# Shaping a minibinder against a RidA family protein

The surface this minibinder covers has two main parts: an exposed β-strand edge, which pairs with a binder strand, and a neighbouring helix and hydrophobic patch, against which a binder helix lies. It belongs to a RidA family protein from unclassified Candidatus Rokubacteria.

Target sequence: MSEPISHYTDVVRAGRLVFVSGCVAADKNGRVVGGNDATAQARHVHENLKACLAAAGATFADVCKVTVFLKNIADREKVNADDFLVEIEAIAVLPE

Starting binder, 64 residues: MSEPDYFLEGIIVYENVPPEEAERVQAEVKAFIERGRREAERRGLRFGSDLTLLTLEEYRRRLQ

Folding the sequences together gives this model.
């Protein structure tokens, strides 16, 4: 059972601490979910974050910090493929 | 105690994004945090949160 949750996401567990980085709106093949729409991408990013947390034994109730990076939505000159517009980093603290 | 058992600090950092789009994403993040609050409450935990919207420039100043 080793399917990646997201092509770009790193999950690190150090004792009770869980660090999630690079969480973007990607499917299992690394393709953008949500089109060129930051709001739609944000919805998928949160589902991916939920999955990443679960893989480390955490839920959203364990999260103590989240940083959301929103990049240039108007940079639509890249017409061949949608771009990742939203990235989330998170820190969770697991129960003892 | 009246203090929360968990507190989530949320920061949204944006650059070259129209304010109204940043606000729409902020609404999605708030909904996500609220889902976490409901999960915490089902466990009998008090959950607090804060969500701050910063430009990239403002965020970088916090790191210094």
């Amino acid at each position: 059972m080793s399917e990646p949750i997201s092509h770009y996401t790193d999950v690190v567990r150090a004792g009770r601490l869980v660090f999630v980085s690079g969480c973007v709106a990607a499917d299992k093949n690394g393709r953008v979910v949500g089109g060129n729409d930051a709001t739609a991408q944000a919805r998928h990013v949160h589902e991916n974050l939920k999955a990443c947390l679960a893989a480390a034994g955490a839920t959203f109730a364990d999260v103590c910090k989240v940083t959301v990076f929103l990049k240039n939505i108007a940079d639509r000159e890249k017409v061949n493929a949608d771009d990742f517009l939203v990235e989330i980093e998170a820190i969770a603290v697991l129960p003892e | 105690m009246s203090e929360p058992d968990y507190f989530l600090e949320g920061i949204i950092v944006y650059e070259n994004v129209p304010p109204e789009e940043a606000e729409r994403v902020q609404a999605e993040v708030k909904a996500f945090i609220e889902r976490g609050r409901r999960e915490a409450e089902r466990r009998g935990l008090r959950f607090g949160s804060d969500l701050t919207l910063l430009t990239l420039e403002e965020y970088r100043r916090r790191l210094q």

All structures and effects on binding here come from a model's predictions, not from measurement. Each variant is built on and compared with the reference, the best design so far. Target residues are labelled as such; all others are the binder's.

## 1. Phe32→Gly and Tyr59→Phe

With Phe32→Gly and Tyr59→Phe, the modelled interaction gets weaker. Phe32, on the first helix, rests against target His46, Leu49 and Phe60, whereas glycine only grazes the histidine. Position 59 keeps its contacts, so losing the Phe32 ring is the likelier cause.

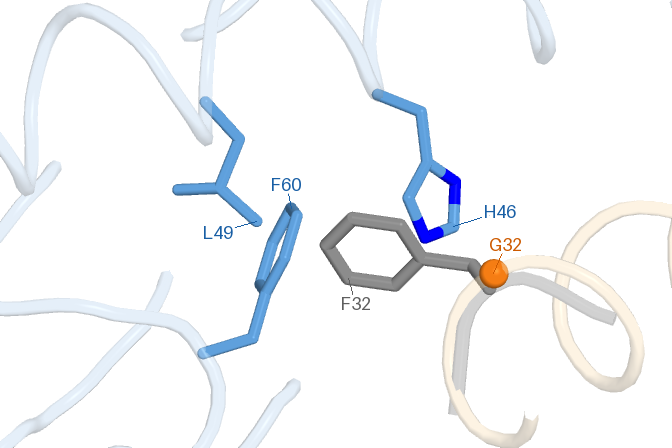
Phe32→Gly beside target His46, Leu49 and Phe60, with the old side chain gray, the new one orange and target residues blue. In every panel, a dashed line is a polar contact in that particular model; only those that persist from model to model count as bonds in the text.

## 2. Gly10→Ala and Tyr14→Thr

Together, Gly10→Ala and Tyr14→Thr are predicted to be helpful, and this variant becomes the reference. Position 10 still only brushes target Val66, and position 14 largely gives up target Leu70, but Asn16 gains a backbone hydrogen bond to target Asn72. Less flexible alanine and strand-favoring threonine may steady the binder strand.

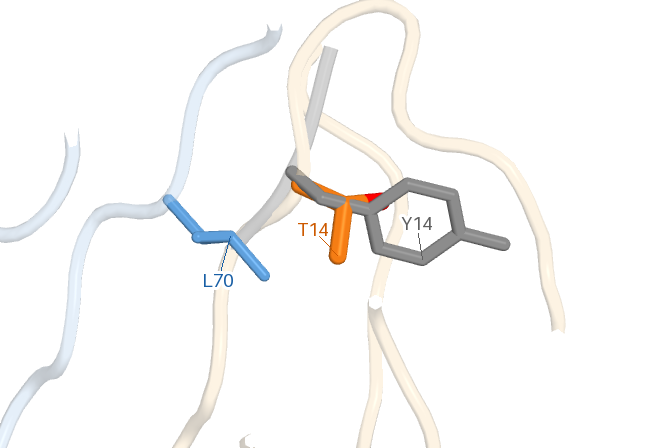
Tyr14→Thr beside target Leu70.

## 3. Arg43→Leu and Tyr59→Lys

A binder with Arg43→Leu and Tyr59→Lys is far less likely to bind, by the model. Leucine cannot keep the first helix's salt bridge to target Asp62. On the second helix, lysine retains target Phe69 but loses target Thr67. Either loss could matter.

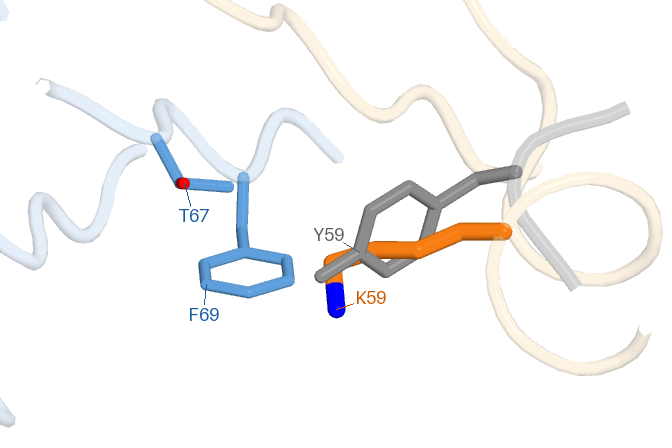
Tyr59→Lys near target Thr67 and Phe69.

## 4. Glu9→Asn and Glu28→Arg

Glu9→Asn with Glu28→Arg weakens the modelled interaction. Asn9 preserves strand pairing but loses the salt bridge to target Lys65. Arg28 replaces the salt bridge to target Arg43 with a pair of like charges. These basic target residues appear to prefer acidic partners.

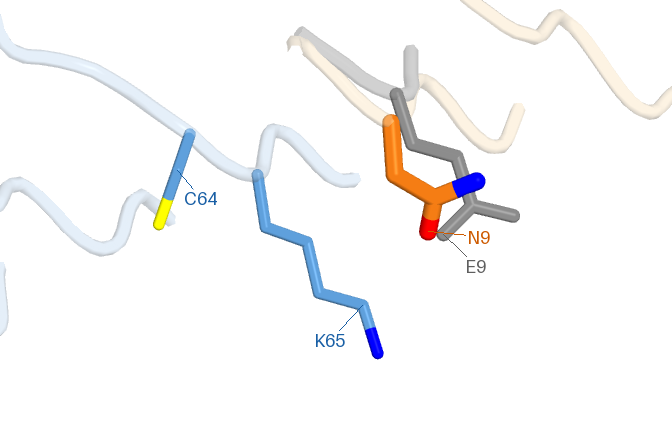
Glu9→Asn with target Cys64 and Lys65.

## 5. Val17→Trp and Val29→Asn

The pair Val17→Trp and Val29→Asn is predicted to be very harmful. In the reference, loop residue Val17 nestles against target Leu70, Lys71 and Asn72, while Val29 skims target His46 and Val68. The variant cannot be placed reliably, so crowding by tryptophan and helix destabilization by asparagine are only possibilities.

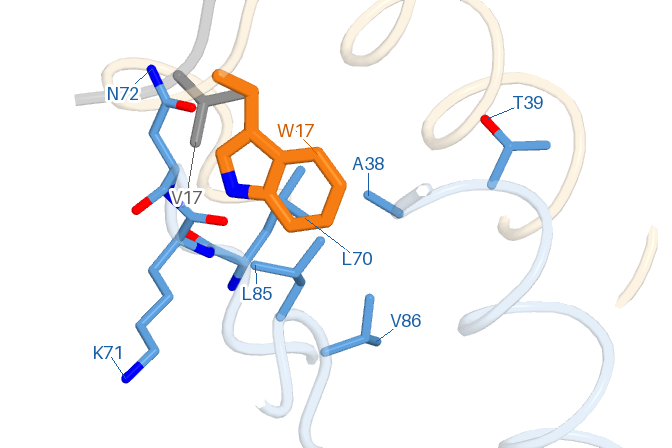
Val17→Trp laid onto the reference pose, near target Leu70, Lys71 and Asn72.

## 6. Val13→Ile and Arg46→Lys

Combining Val13→Ile and Arg46→Lys makes binding less likely, by the model. Ile13 keeps its strand hydrogen bonds and adds target Thr67, but Tyr59 loses target Phe69, perhaps nudged away by the larger side chain. Loop position 46 makes no lasting target contact with either residue.

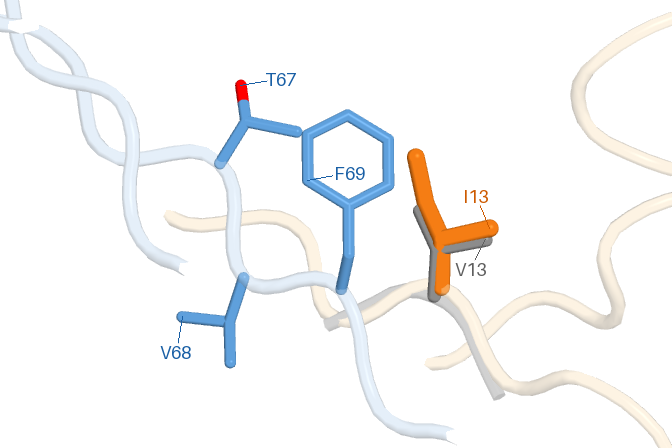
Val13→Ile beside target Thr67, Val68 and Phe69.

## 7. Tyr6→Pro, Glu21→Lys and Gly36→Asn

The modelled interaction gets much weaker with Tyr6→Pro, Glu21→Lys and Gly36→Asn. Glu21 previously lies against target Ala38, while Tyr6 and Gly36 make only glancing contacts. No dependable pose emerges. Proline, lacking a backbone NH, may disrupt the strand, though the charge reversal or added bulk could also contribute.

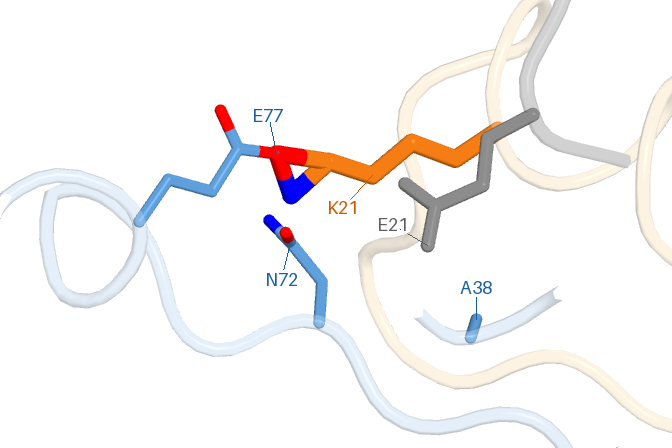
Glu21→Lys near target Ala38, Asn72 and Glu77.

## 8. Phe32→Leu and Tyr59→Phe

Phe32→Leu plus Tyr59→Phe is predicted to do considerable harm. Leucine reaches target His46 and Phe60 but misses target Leu49 and Val66, while position 59 again keeps its contacts. As in variant 1, the pocket seems to need the full aromatic ring at position 32.

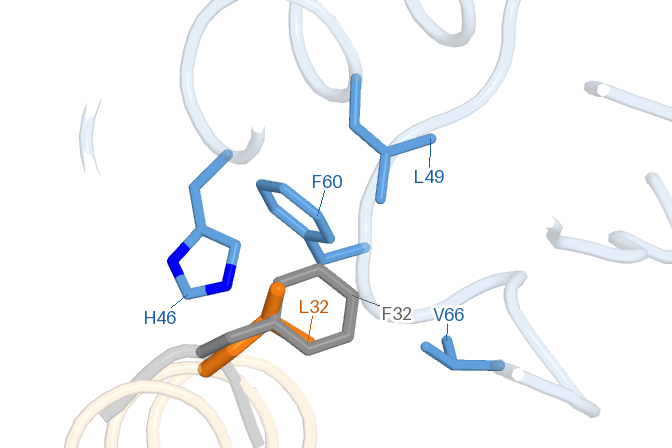
Phe32→Leu among target His46, Leu49, Phe60 and Val66.

## 9. Leu8→Phe and Ile11→Ser

With Leu8→Phe and Ile11→Ser, the design is less likely to bind, by the model. Though larger, Phe8 loses leucine's contacts with target Cys64 and Lys65, suggesting a poorer fit. Ser11 keeps the backbone hydrogen bonds but lacks the β-branching that favors a strand.

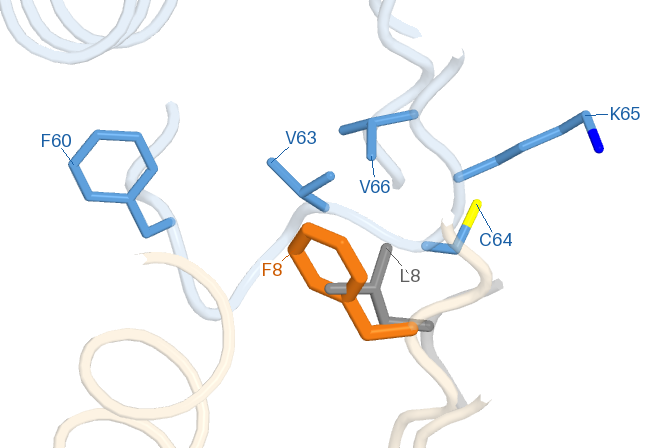
Leu8→Phe alongside target Val63, Cys64, Lys65 and Val66.

## 10. Tyr6→Pro and Phe7→Leu

Tyr6→Pro and Phe7→Leu sharply weaken the modelled interaction. Both original residues touch the target only lightly, so their contacts do not explain why the pose becomes uncertain. Proline at position 6, shared with variant 7, may distort the start of the strand.

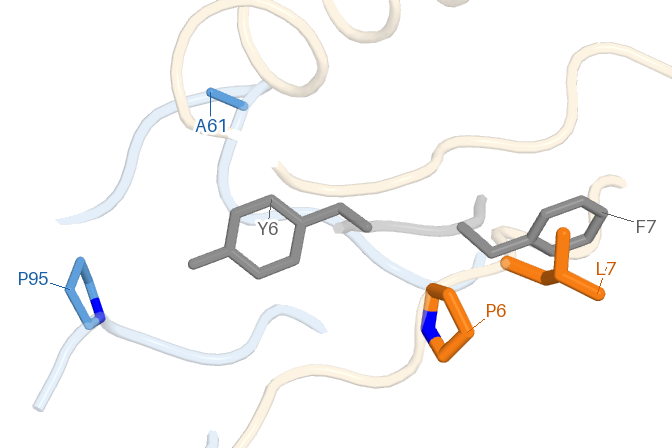
Tyr6→Pro and Phe7→Leu near target Ala61 and Pro95.

## 11. Phe7→Tyr, Thr14→Trp and Glu28→Asp

For Phe7→Tyr, Thr14→Trp and Glu28→Asp, the predicted effect is very harmful. Position 7 changes little, and Trp14 gains packing against target Leu70, but Asn16 loses its hydrogen bond to target Asn72. Asp28 loses target Thr39, Ala42 and Arg43: it keeps glutamate's charge but apparently lacks its reach.

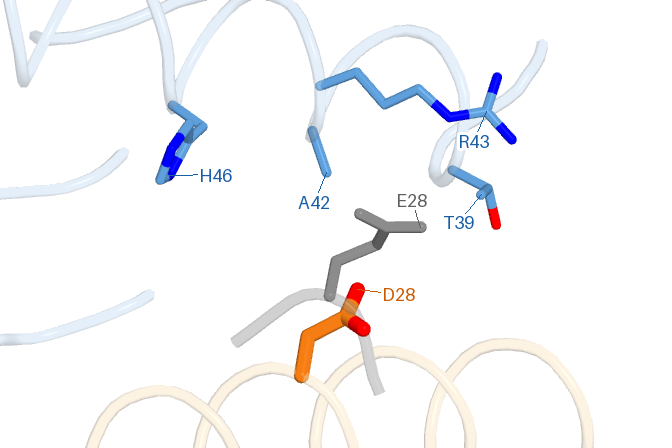
Glu28→Asp facing target Thr39, Ala42, Arg43 and His46.

## 12. Ile11→Thr and Val29→Glu

With Ile11→Thr and Val29→Glu, the modelled interaction gets stronger, and both pass into the reference. Thr11, still β-branched, preserves pairing with target Val66 and Val68. Where valine made faint contact, Glu29 hydrogen-bonds to target His46 and leans on target Val68. That plausibly explains the gain, although neither substitution is tested alone.

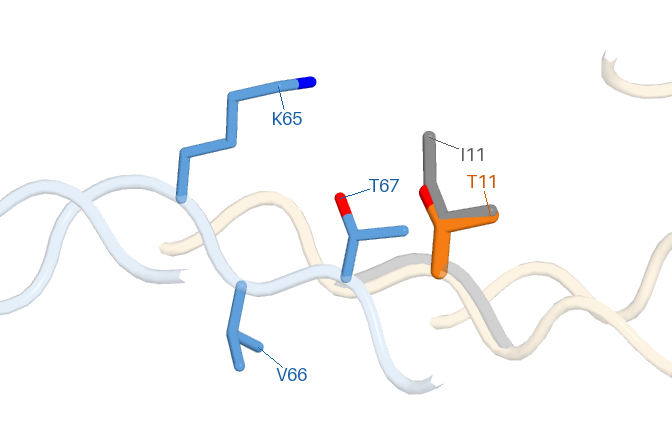
Ile11→Thr beside target Lys65, Val66 and Thr67.

## 13. Tyr6→Gln, Ile12→Leu and Gly36→Ala

Tyr6→Gln, Ile12→Leu and Gly36→Ala leave the design far less likely to bind, by the model. In the reference, Tyr6 now lies against target Ala61 and Asp62, Ile12 meets target Val68, and Gly36 skims target Phe60. Losing the tyrosine's packing may matter, but without a trustworthy pose the cause stays open.

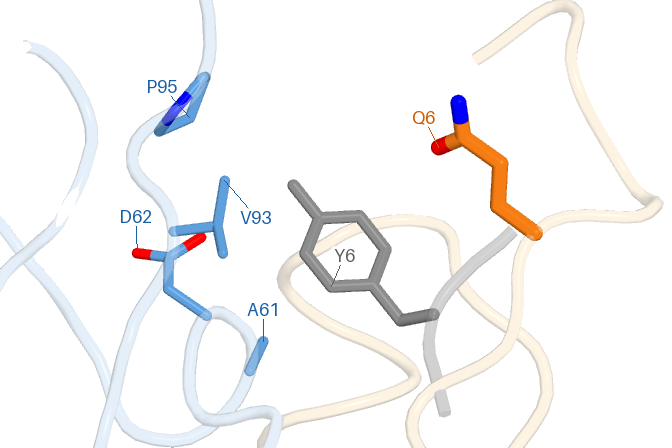
Tyr6→Gln laid onto the reference pose, near target Ala61 and Asp62.

## 14. Met1→Gln, Ala31→Lys and Gly36→Ala

Met1→Gln, Ala31→Lys and Gly36→Ala are jointly predicted to be helpful, and all enter the reference. Position 1 stays off the interface, and Lys31 sits near the like charge of target Arg43. Ala36 is the most plausible contributor, since it settles against target Phe60 and suits a helix better than glycine. It is therefore unlikely to explain variant 13 by itself.

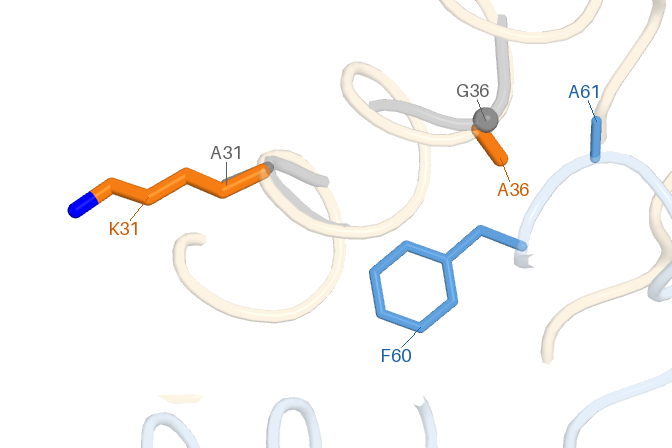
Gly36→Ala and Ala31→Lys, with target Phe60 and Ala61.

## 15. Tyr6→Leu, Thr11→Ile and Ile12→Leu

After Tyr6→Leu, Thr11→Ile and Ile12→Leu, the modelled interaction is about the same, so the reference stays. Leu6 keeps target Ala61 but loses tyrosine's packing and hydrogen bonds along target Asp62, Val63 and Cys64. Leu12 sits more snugly against target Val68. The tyrosine's hydrogen bonds seem dispensable in this setting.

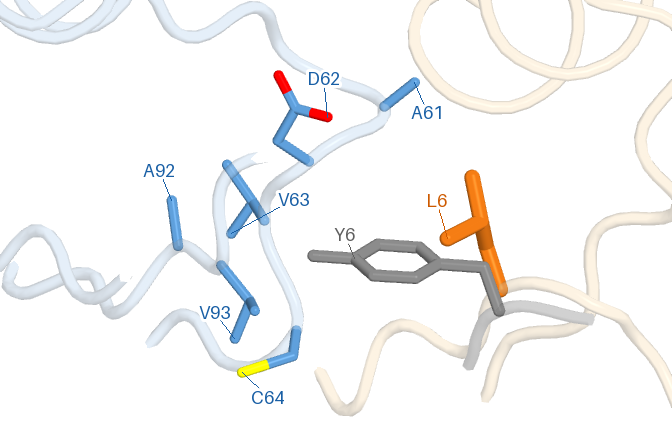
Tyr6→Leu beside target Ala61, Asp62, Val63 and Cys64.

## 16. Ile12→Leu and Pro18→Ser

Ile12→Leu with Pro18→Ser is predicted to be harmless but no improvement, and is not kept. Leu12 again engages target Val68, while loop position 18 loses only a faint touch on target Asn72. Tolerance of Leu12 points further toward Gln6 as the problem in variant 13.

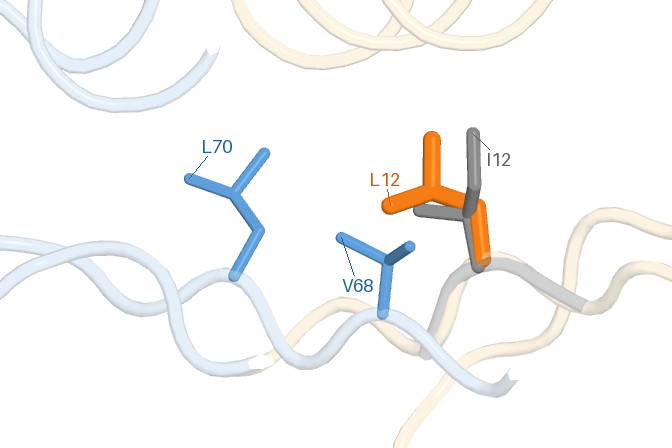
Ile12→Leu near target Val68 and Leu70.

## 17. Glu28→Pro, Glu29→Asp and Glu39→Asp

With Glu28→Pro, Glu29→Asp and Glu39→Asp, the modelled interaction gets far weaker. These helix glutamates originally contact target Arg43, His46 and Ala61, respectively; the variant has no reliable placement. Proline removes a salt-bridging charge and probably kinks the helix, while the aspartates may fall short of their partners.

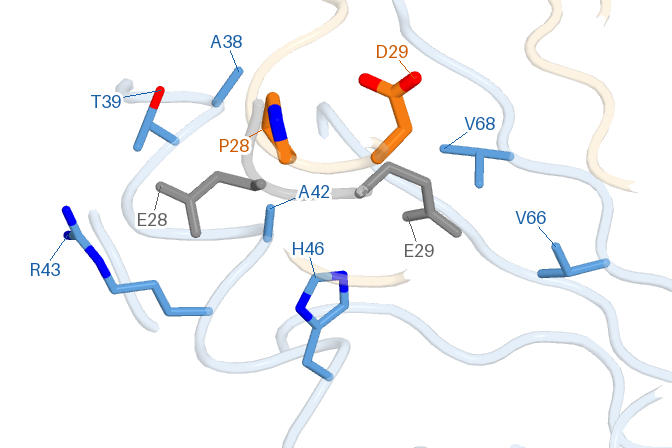
Glu28→Pro and Glu29→Asp near target Arg43, His46 and Val68.

## 18. Glu9→Ile, Asn16→Met and Glu21→Gln

A design carrying Glu9→Ile, Asn16→Met and Glu21→Gln is much less likely to bind, by the model. Its pose is unresolved, leaving the fate of the contacts from Asn16 to target Asn72 and from Glu21 to target Ala38 unknown. Isoleucine cannot form a salt bridge with target Lys65, which, with variant 4, suggests that the charge of Glu9 matters.

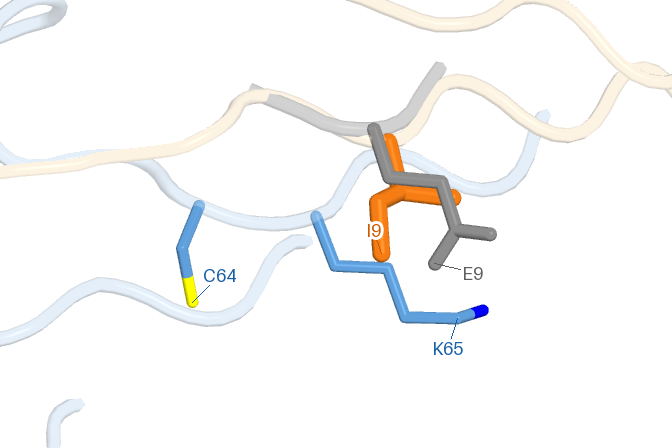
Glu9→Ile with target Cys64 and Lys65.

## 19. Pro18→Ala, Glu21→Ser and Arg35→Lys

Pro18→Ala, Glu21→Ser and Arg35→Lys are predicted to be roughly neutral, and the reference stands. Ala18 is off the interface, and Ser21 only grazes target Ala38 and Leu70. Lys35 keeps target Phe60 but sheds both a salt bridge to target Glu47 and a like-charge approach to target Lys50, changes that may cancel.

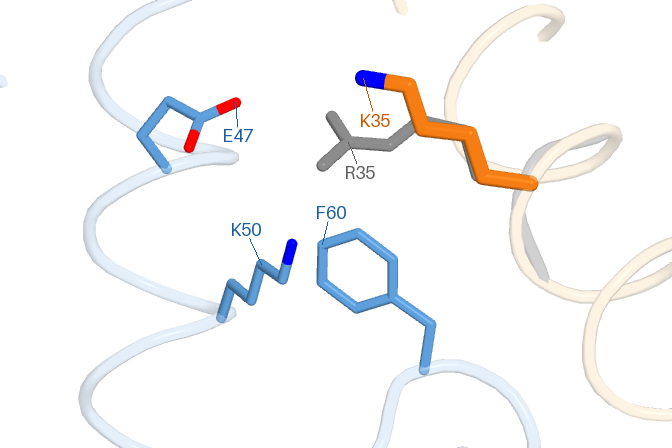
Arg35→Lys near target Glu47, Lys50 and Phe60.

## What this target wants from a binder

The best design is variant 14, with a far stronger modelled interaction than the start. It carries Met1→Gln, Gly10→Ala, Ile11→Thr, Tyr14→Thr, Val29→Glu, Ala31→Lys and Gly36→Ala.

Final sequence: QSEPDYFLEATIVTENVPPEEAERVQAEEKKFIERARREAERRGLRFGSDLTLLTLEEYRRRLQ

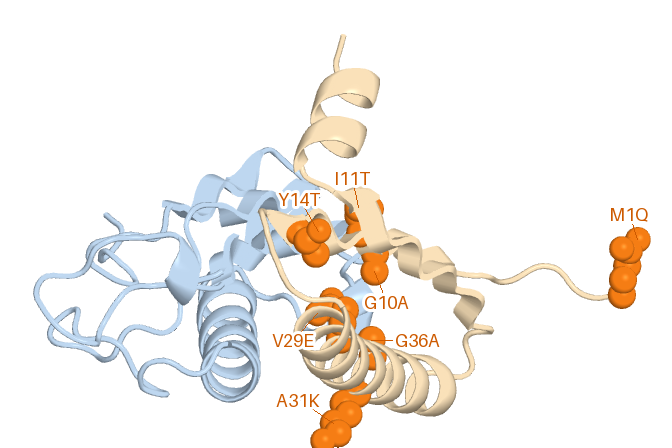
The final complex, with the target pale blue, the binder pale orange and side chains that differ from the start as orange spheres.

The predictions favor a strand whose backbone, at positions 9, 11, 13 and 15, pairs along the target from its Cys64 to its Asn72. The preferred side chains are leucine at 8, glutamate at 9 for target Lys65, threonine or isoleucine at 11, and valine at 13 and in the loop at 17. Alanine at 10 and threonine at 14 are favored as a pair, and position 6 accepts tyrosine or leucine.

On the first helix, they favor phenylalanine at 32 in the hydrophobic pocket, alanine at 36 against target Phe60, and glutamates at 28 and 29 long enough to reach target Arg43 and His46. The binder's own Arg43 complements target Asp62, and Tyr59 on the second helix covers target Thr67 and Phe69.

The predictions argue against proline in the strand or first helix, a smaller residue at 32, and shortening, neutralizing or reversing the salt-bridging glutamates. Extra bulk at 8, 13, 14 or 17 also accompanies weaker modelled binding. Because every variant combines substitutions, each preference at a single position remains an inference.